Nanobody recognition of a helical face on a Brachyspira Smr domain-containing protein

The site on this target poses a problem of mixed chemistry. Its helices expose isoleucine, leucine and tyrosine side chains among lysines, a glutamate and an asparagine, with a histidine in an adjoining loop. A binder has to cover the nonpolar patches while leaving the polar groups either water or a suitable partner.

The target sequence, which may be one domain of the protein, is: MLNKYDFHGKSAKETKLELINILETLINNNFSNSIEIVFGRGLHSINNKPILRHVVIRVVKKYKKIGHIKKYFLRKRTLGGSIIVRLYNQ

The starting nanobody (VHH) is: QVQLQESGGGLVQAGGSLRLSCAASGSNLLFYEVGWYRQAPGKQRELVAVIEGREIDYADSVKGRFTISRDNAKNTVYLQMDSLRPEDTAVYYCNAKRVADPSLNYWGQGTQVTVSS

Modelled complex:
Amino acid sequence: MLNKYDFHGKSAKETKLELINILETLINNNFSNSIEIVFGRGLHSINNKPILRHVVIRVVKKYKKIGHIKKYFLRKRTLGGSIIVRLYNQ
Amino acid sequence: QVQLQESGGGLVQAGGSLRLSCAASGSNLLFYEVGWYRQAPGKQRELVAVIEGREIDYADSVKGRFTISRDNAKNTVYLQMDSLRPEDTAVYYCNAKRVADPSLNYWGQGTQVTVSS
């Protein structure tokens, strides 16, 4: 069972701020399992750019750099409309 | 809203040691790049040491003498200063810059370190 966080239909700003809060809360509570972050394939974005996907990956990369995320990957089943993020035990 | 409180400064003889503390309230320093800076009278503020995640870096002038460390349980970052010299005399400031949003950048009030010859 994966905790799922769905940002479909949210703005880039909302997605960034909410995702930061979610990740820091999970890290502060020593969550050490995987989560799914859903943002959709970007088919409804201007020029078909996956704006939320880029926002999510940028945030996740920063937390990986400082040692809180083990790995992340695009979920094949959602055709790149979500990612799986594995957190370290703190 | 993050508040940083430095402590541990004072007067010490050359060759002595001090440990500075930077205690944070309002947010967890674990998510910040935390640095110690110093400013002597009439000089520009300069970086002394920085810790971000697993990475630590020091100014050349303090390598081998100063050690930065973090105690996550106390939400505190330390600067251990050994083999102090008169040229280390300065106000020492703690800085915390949010890794996920560098526009969120906080400074403490500073603590005076005076090294007598």

All structures and binding effects here are computed estimates that await experimental confirmation. Numbering is sequential along each chain and follows no antibody scheme. Each step changes the binder, often in its recognition loops (CDR1, CDR2 and CDR3), and is compared with the current lead, initially the starting nanobody.

Step 1. Changing leucine 30 to isoleucine in CDR1 appears to raise predicted affinity. The starting nanobody has no reliably modelled position on the target, whereas this variant docks with Ile30 against the target's His68. The two side chains are isomers, so shape is the likely cause: branching next to the backbone may help set the loop. The variant becomes the current lead.

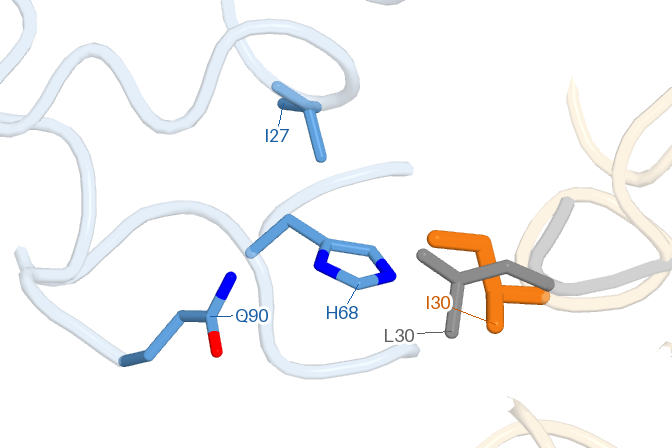
Leucine 30 to isoleucine near target Ile27, His68 and Gln90, with the old side chain gray, the new one orange and target residues blue. Throughout, dashed lines are the polar contacts of just the one model drawn; some don't hold up in repeat predictions, and the text doesn't count them.

Step 2. Phenylalanine 31 to methionine in CDR1, with glycine 53 to threonine in CDR2, makes the binder much worse in predicted binding. In the lead, Phe31 rests against target Glu24, Ile27, Asn28, Tyr63 and His68, while Gly53 grazes target Ile66. The variant has no dependable docking arrangement. Losing the rigid ring or crowding position 53 could each be responsible.

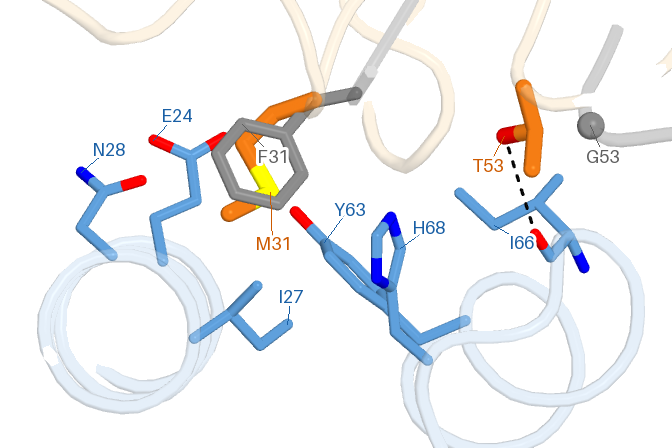
Phenylalanine 31 to methionine and glycine 53 to threonine, with target Glu24, Ile27, Asn28, Tyr63, Ile66 and His68.

Step 3. Phenylalanine 31 to proline, with alanine 100 to phenylalanine in CDR3, counts as a large loss for predicted binding. The lead's Ala100 sets its methyl group against target Ile20 and Tyr63, but the variant cannot be placed with confidence. Proline removes the aromatic face and constrains the backbone, while the new ring at 100 demands much more room. Their effects cannot be separated.

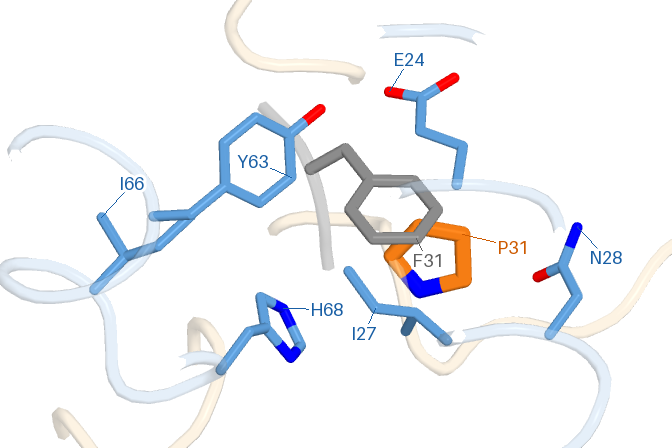
Phenylalanine 31 to proline, with target Glu24, Ile27, Asn28, Tyr63, Ile66 and His68.

Step 4. When valine 99 to histidine and proline 102 to valine are modelled in CDR3, the complex is destabilized. Val99 in the lead lies against target Lys62 and Ile66, and Pro102 brushes Lys62. No convincing complex remains afterwards. A polar ring may suit this surface less than valine does, or the loop may miss the stiffness of proline.

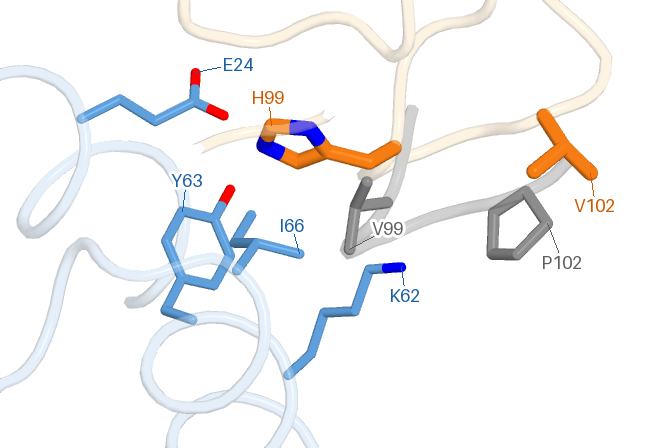
Valine 99 to histidine and proline 102 to valine, with target Glu24, Lys62, Tyr63 and Ile66.

Step 5. Aspartate 101 to asparagine in CDR3 weakens predicted binding. Asp101 makes only glancing contact with target Lys16, and Asn101 finds no lasting partner. The change may give up a weak attraction to the lysine with nothing in return, although so faint a contact is an incomplete explanation.

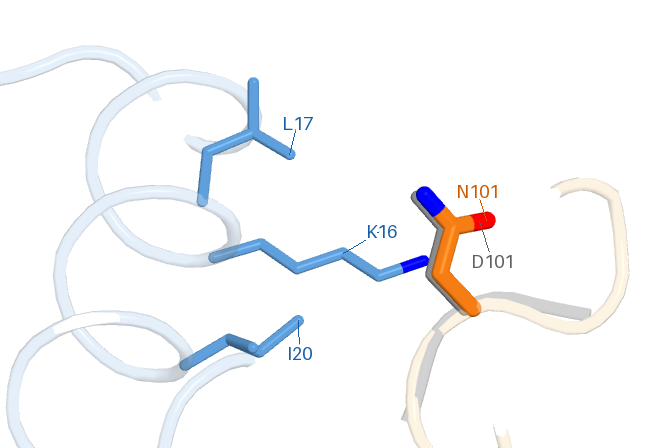
Aspartate 101 to asparagine, with target Lys16, Leu17 and Ile20.

Step 6. For this binder, phenylalanine 31 to tryptophan with aspartate 101 to serine greatly hinders predicted binding. The ring's seat around target Ile27 and Tyr63 and the light touch on Lys16 give way to an uncertain placement of the whole nanobody. Tryptophan is aromatic but may be too large for that seat. The loss of charge at 101 could also contribute.

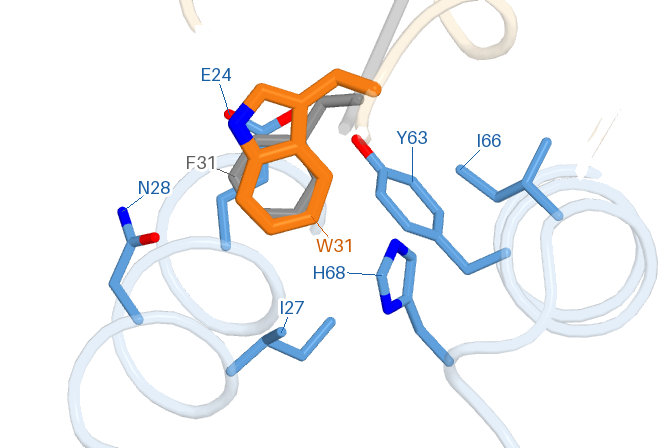
Phenylalanine 31 to tryptophan, with target Glu24, Ile27, Asn28, Tyr63, Ile66 and His68.

Step 7. Glutamate 33 to arginine in CDR1, with aspartate 101 to glutamine, seems to leave computed affinity higher. Position 33 has no persistent target contact before or after. Gln101 trades the faint approach to target Lys16 for packing on Ile20, which its extra methylene plausibly helps it reach. The pair also makes the binder more positive, and neither change can be credited alone. Both enter the current lead.

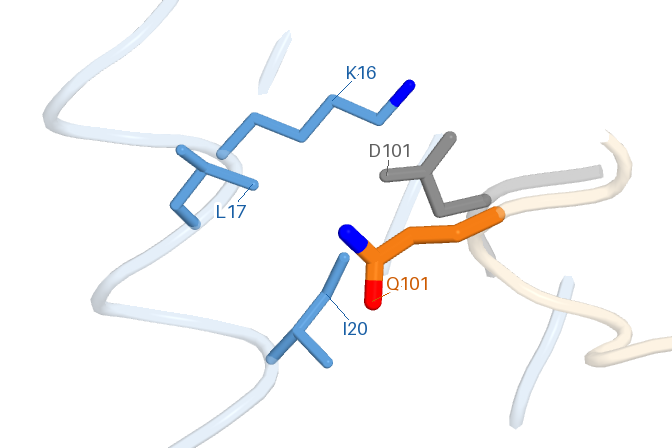
Aspartate 101 to glutamine, with target Lys16, Leu17 and Ile20.

Step 8. Arginine 98 to histidine with asparagine 105 to threonine, both in CDR3, makes the nanobody a better predicted binder. The salt bridge from Arg98 to target Glu24 becomes a hydrogen bond from His98, while position 105 has no steady contact in either form. Ala100 gains packing on target Lys62. Meanwhile Ile30 and Phe31 lose their packing on target His68, and the backbone hydrogen bond from Ile30 to it disappears. The compact histidine may let CDR3 settle differently, though an indirect effect of Thr105 is possible. Both changes are carried forward.

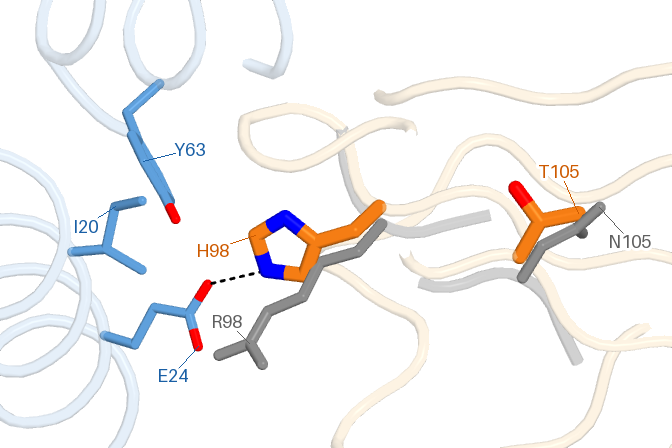
Arginine 98 to histidine and asparagine 105 to threonine, with target Ile20, Glu24 and Tyr63.

Step 9. Glutamine 101 to asparagine counts as roughly neutral for predicted binding. The shorter amide leaves target Ile20 and lies against Lys16, apparently exchanging one modest contact for another. Unlike in step 5, asparagine now finds a partner, and reaching Ile20 from this position looks dispensable. The current lead keeps Gln101.

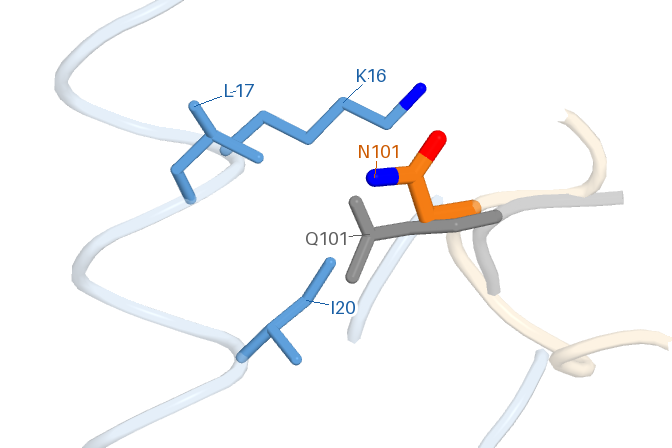
Glutamine 101 to asparagine, with target Lys16, Leu17 and Ile20.

Step 10. With phenylalanine 31 to tyrosine and glutamine 101 to tyrosine, the modelled complex is strongly destabilized. Tyr31 keeps most of the ring's packing, reaches target His68, and hydrogen-bonds to target Asn28 and the backbone of Glu24. Tyr101 spreads from target Ile20 onto Lys16 and Leu17. These richer contacts do not explain the loss. Burying a hydroxyl or accommodating a second ring may cost more than it returns.

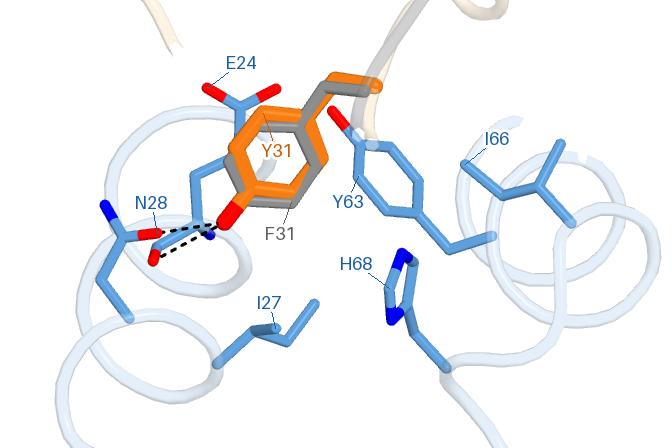
Phenylalanine 31 to tyrosine, with target Glu24, Ile27, Asn28, Tyr63, Ile66 and His68.

Step 11. Isoleucine 30 to threonine has essentially no effect on predicted binding. Ile30 now only skims target Ile27, Asn28, Ile66 and His68, whereas Thr30 hydrogen-bonds to His68. Phe31 regains packing on that histidine, but Ala100 loses target Lys62. Threonine shares isoleucine's branching, consistent with shape mattering more here than hydrophobicity. Ile30 stays in the lead.

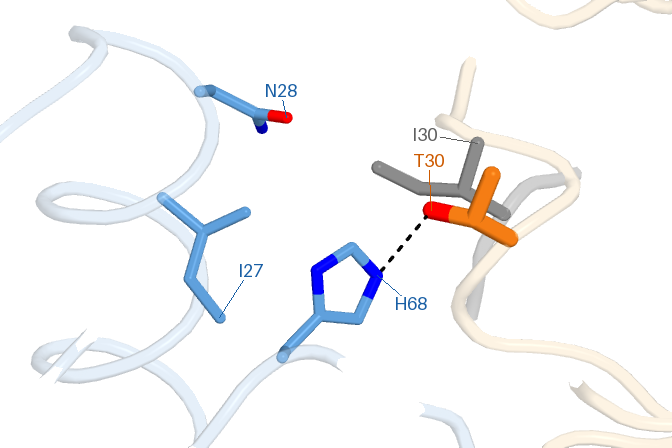
Isoleucine 30 to threonine, with target Ile27, Asn28 and His68.

Step 12. In this binder, isoleucine 30 to leucine with phenylalanine 31 to tyrosine hinders predicted binding. Leu30 sits more firmly on target His68 than Ile30 does. Tyr31 preserves the ring's contacts and again adds hydrogen bonds to target Asn28 and the Glu24 backbone. Tyrosine is shared with the loss in step 10, but leucine also reverses the gain of step 1, so either may be at fault.

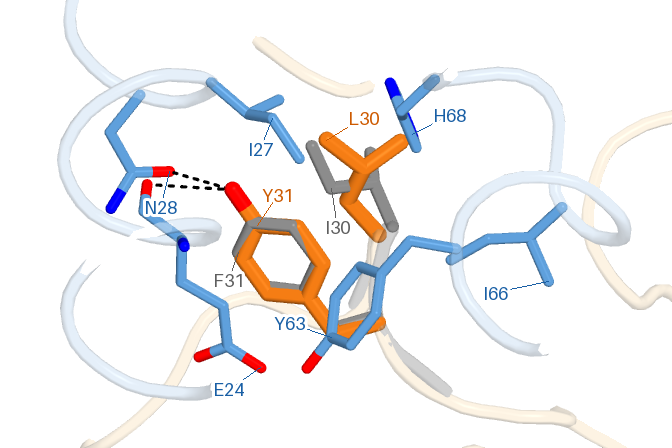
Isoleucine 30 to leucine and phenylalanine 31 to tyrosine, with target Glu24, Ile27, Asn28, Tyr63, Ile66 and His68.

Step 13. Phenylalanine 31 to lysine with glycine 53 to isoleucine appears to leave predicted affinity far lower. The model no longer settles on a binding orientation. A flexible, charged chain is probably a poor substitute for a ring against target Ile27 and Tyr63, and isoleucine adds bulk where glycine just meets target Ile66.

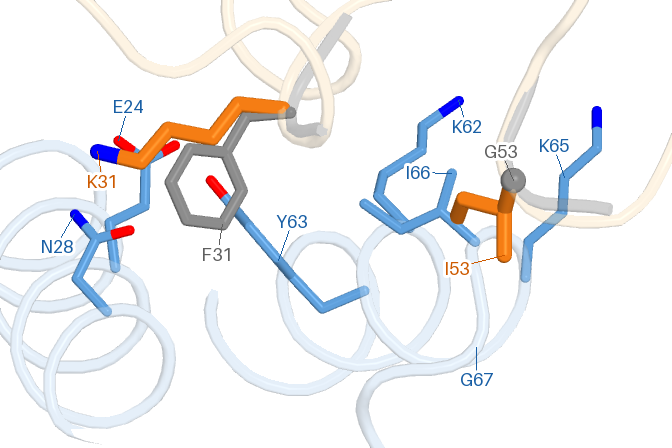
Phenylalanine 31 to lysine and glycine 53 to isoleucine, laid onto the earlier design's pose, with target Glu24, Asn28, Lys62, Tyr63, Lys65, Ile66 and Gly67.

Step 14. Glycine 53 to valine with alanine 100 to valine makes predicted binding much poorer. Val53 presses on target Ile66, where glycine barely reaches. Val100 retains alanine's contacts with target Ile20, Lys62 and Tyr63 and adds a backbone hydrogen bond to Lys62, while Ile30 and Phe31 return to target His68. The contacts alone suggest no penalty, so crowding or backbone strain at either small residue is a possible cause.

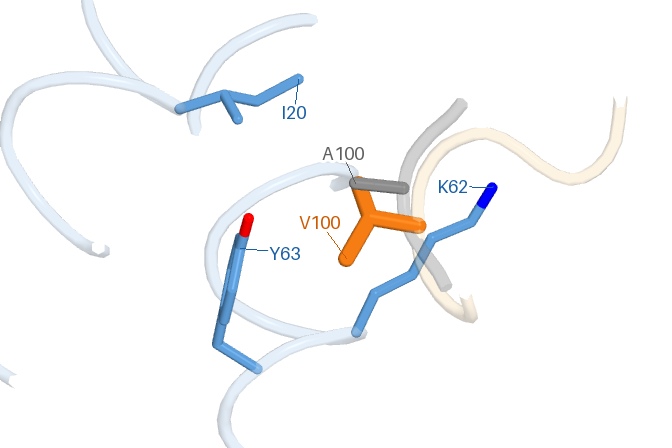
Alanine 100 to valine, with target Ile20, Lys62 and Tyr63.

Step 15. Histidine 98 to phenylalanine with glutamine 101 to aspartate counts as a heavy loss in computed affinity. Phe98 lies against target Ile20 and Glu24 but cannot hydrogen-bond to the carboxylate as histidine does. Asp101 withdraws from Ile20 to the fringe of Lys16, and Ala100 loses target Lys62, although CDR1 recovers its His68 contacts. Covering Glu24 without a polar partner may be costly, but the aspartate could share the blame.

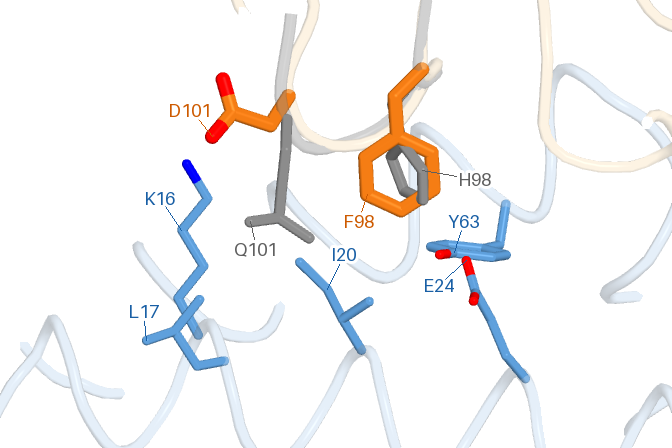
Histidine 98 to phenylalanine and glutamine 101 to aspartate, with target Lys16, Leu17, Ile20, Glu24 and Tyr63.

Step 16. When glycine 53 to tryptophan and alanine 100 to tyrosine are modelled, the complex is greatly destabilized. Trp53 extends across target Ile66, Gly67 and His68. Tyr100 keeps target Ile20 and Lys62 and reaches Lys16 and Val59, but gives up Tyr63. Binder Glu52 gains a salt bridge to Lys62, and CDR1 packs on His68. Despite these additions, the large rings may disturb the close fit that small residues allow.

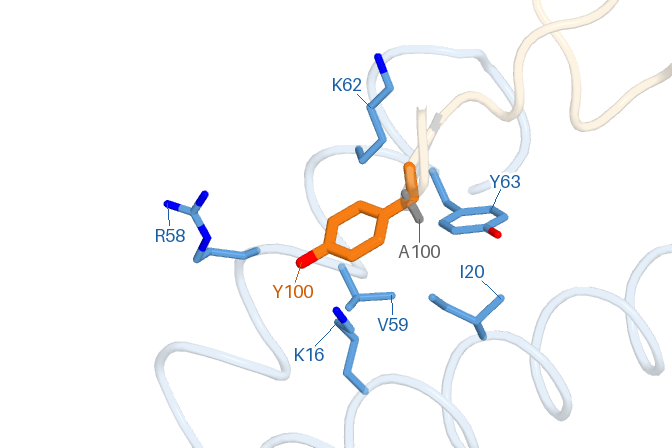
Alanine 100 to tyrosine, with target Lys16, Ile20, Arg58, Val59, Lys62 and Tyr63.

Step 17. Phenylalanine 31 to isoleucine sharply weakens predicted binding. With the ring gone from target Glu24, Ile27, Asn28 and Tyr63, no trustworthy docking remains. This change is made alone, so the loss belongs to position 31. Hydrophobicity is evidently insufficient, and the reach and flat face of the ring probably matter.

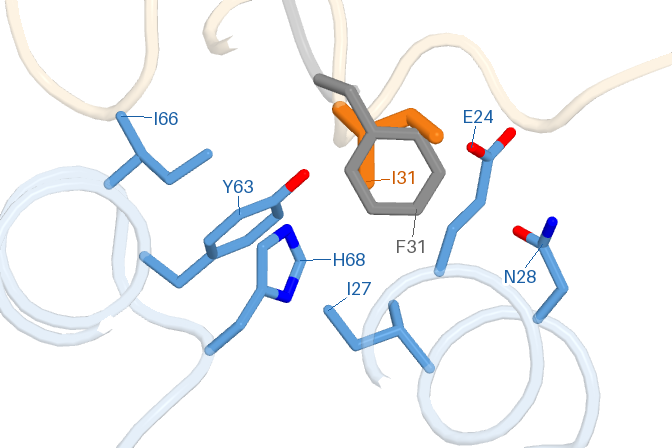
Phenylalanine 31 to isoleucine, with target Glu24, Ile27, Asn28, Tyr63, Ile66 and His68.

Step 18. For this binder, histidine 98 to lysine with alanine 100 to tyrosine severely hinders predicted binding. Lys98 restores a salt bridge to target Glu24, and CDR1 regains its packing and backbone hydrogen bond at His68. Tyr100 again exchanges target Tyr63 for Lys16 and Val59, and Gln101 loses Ile20. The recurring tyrosine suggests a size limit at 100, although the lysine's share is unknown.

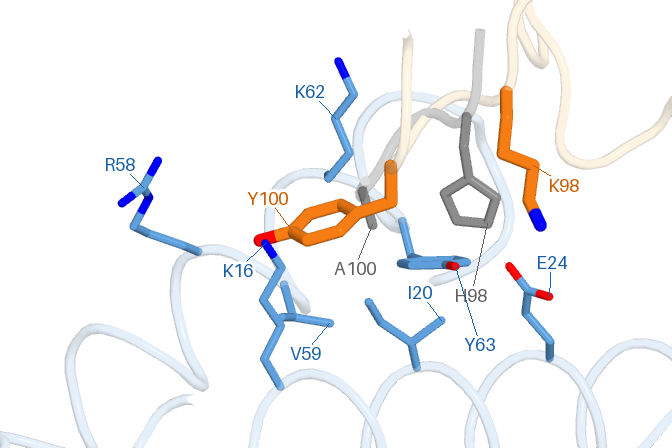
Histidine 98 to lysine and alanine 100 to tyrosine, with target Lys16, Ile20, Glu24, Arg58, Val59, Lys62 and Tyr63.

The best design overall is the lead from step 8, carrying Ile30, Arg33, His98, Gln101 and Thr105. It has a confidently modelled interface and is predicted to bind far better than the start.

Its sequence is: QVQLQESGGGLVQAGGSLRLSCAASGSNLIFYRVGWYRQAPGKQRELVAVIEGREIDYADSVKGRFTISRDNAKNTVYLQMDSLRPEDTAVYYCNAKHVAQPSLTYWGQGTQVTVSS

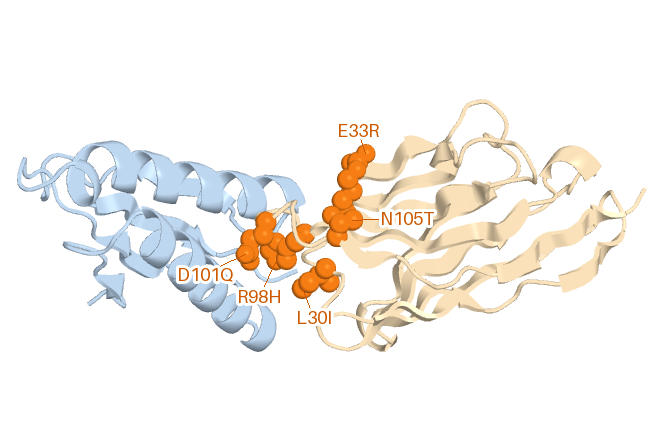
The whole final complex, with the target pale blue, the binder pale orange and the side chains that differ from the start as orange spheres.

The predictions favor an interface carried by CDR1 and CDR3. In CDR1, Phe31 lies across target Glu24, Ile27, Asn28 and Tyr63, the binder's Asn28 hydrogen-bonds to the target's Asn28, and position 30 does best with a beta-branched residue, isoleucine or threonine. In CDR3, they favor a compact hydrogen-bond partner for target Glu24 at 98, nonpolar Val99 against target Ile66, and small Ala100 against target Ile20, Lys62 and Tyr63. In the final design, either glutamine or asparagine serves at 101.

The predictions disfavor replacing Phe31, enlarging Gly53 or Ala100, and covering target Glu24 with a nonpolar ring, although of these only isoleucine at 31 is tested in isolation. Extra contacts, including those to target His68, are no guarantee of higher computed affinity. This surface appears to reward a close fit more than added bulk.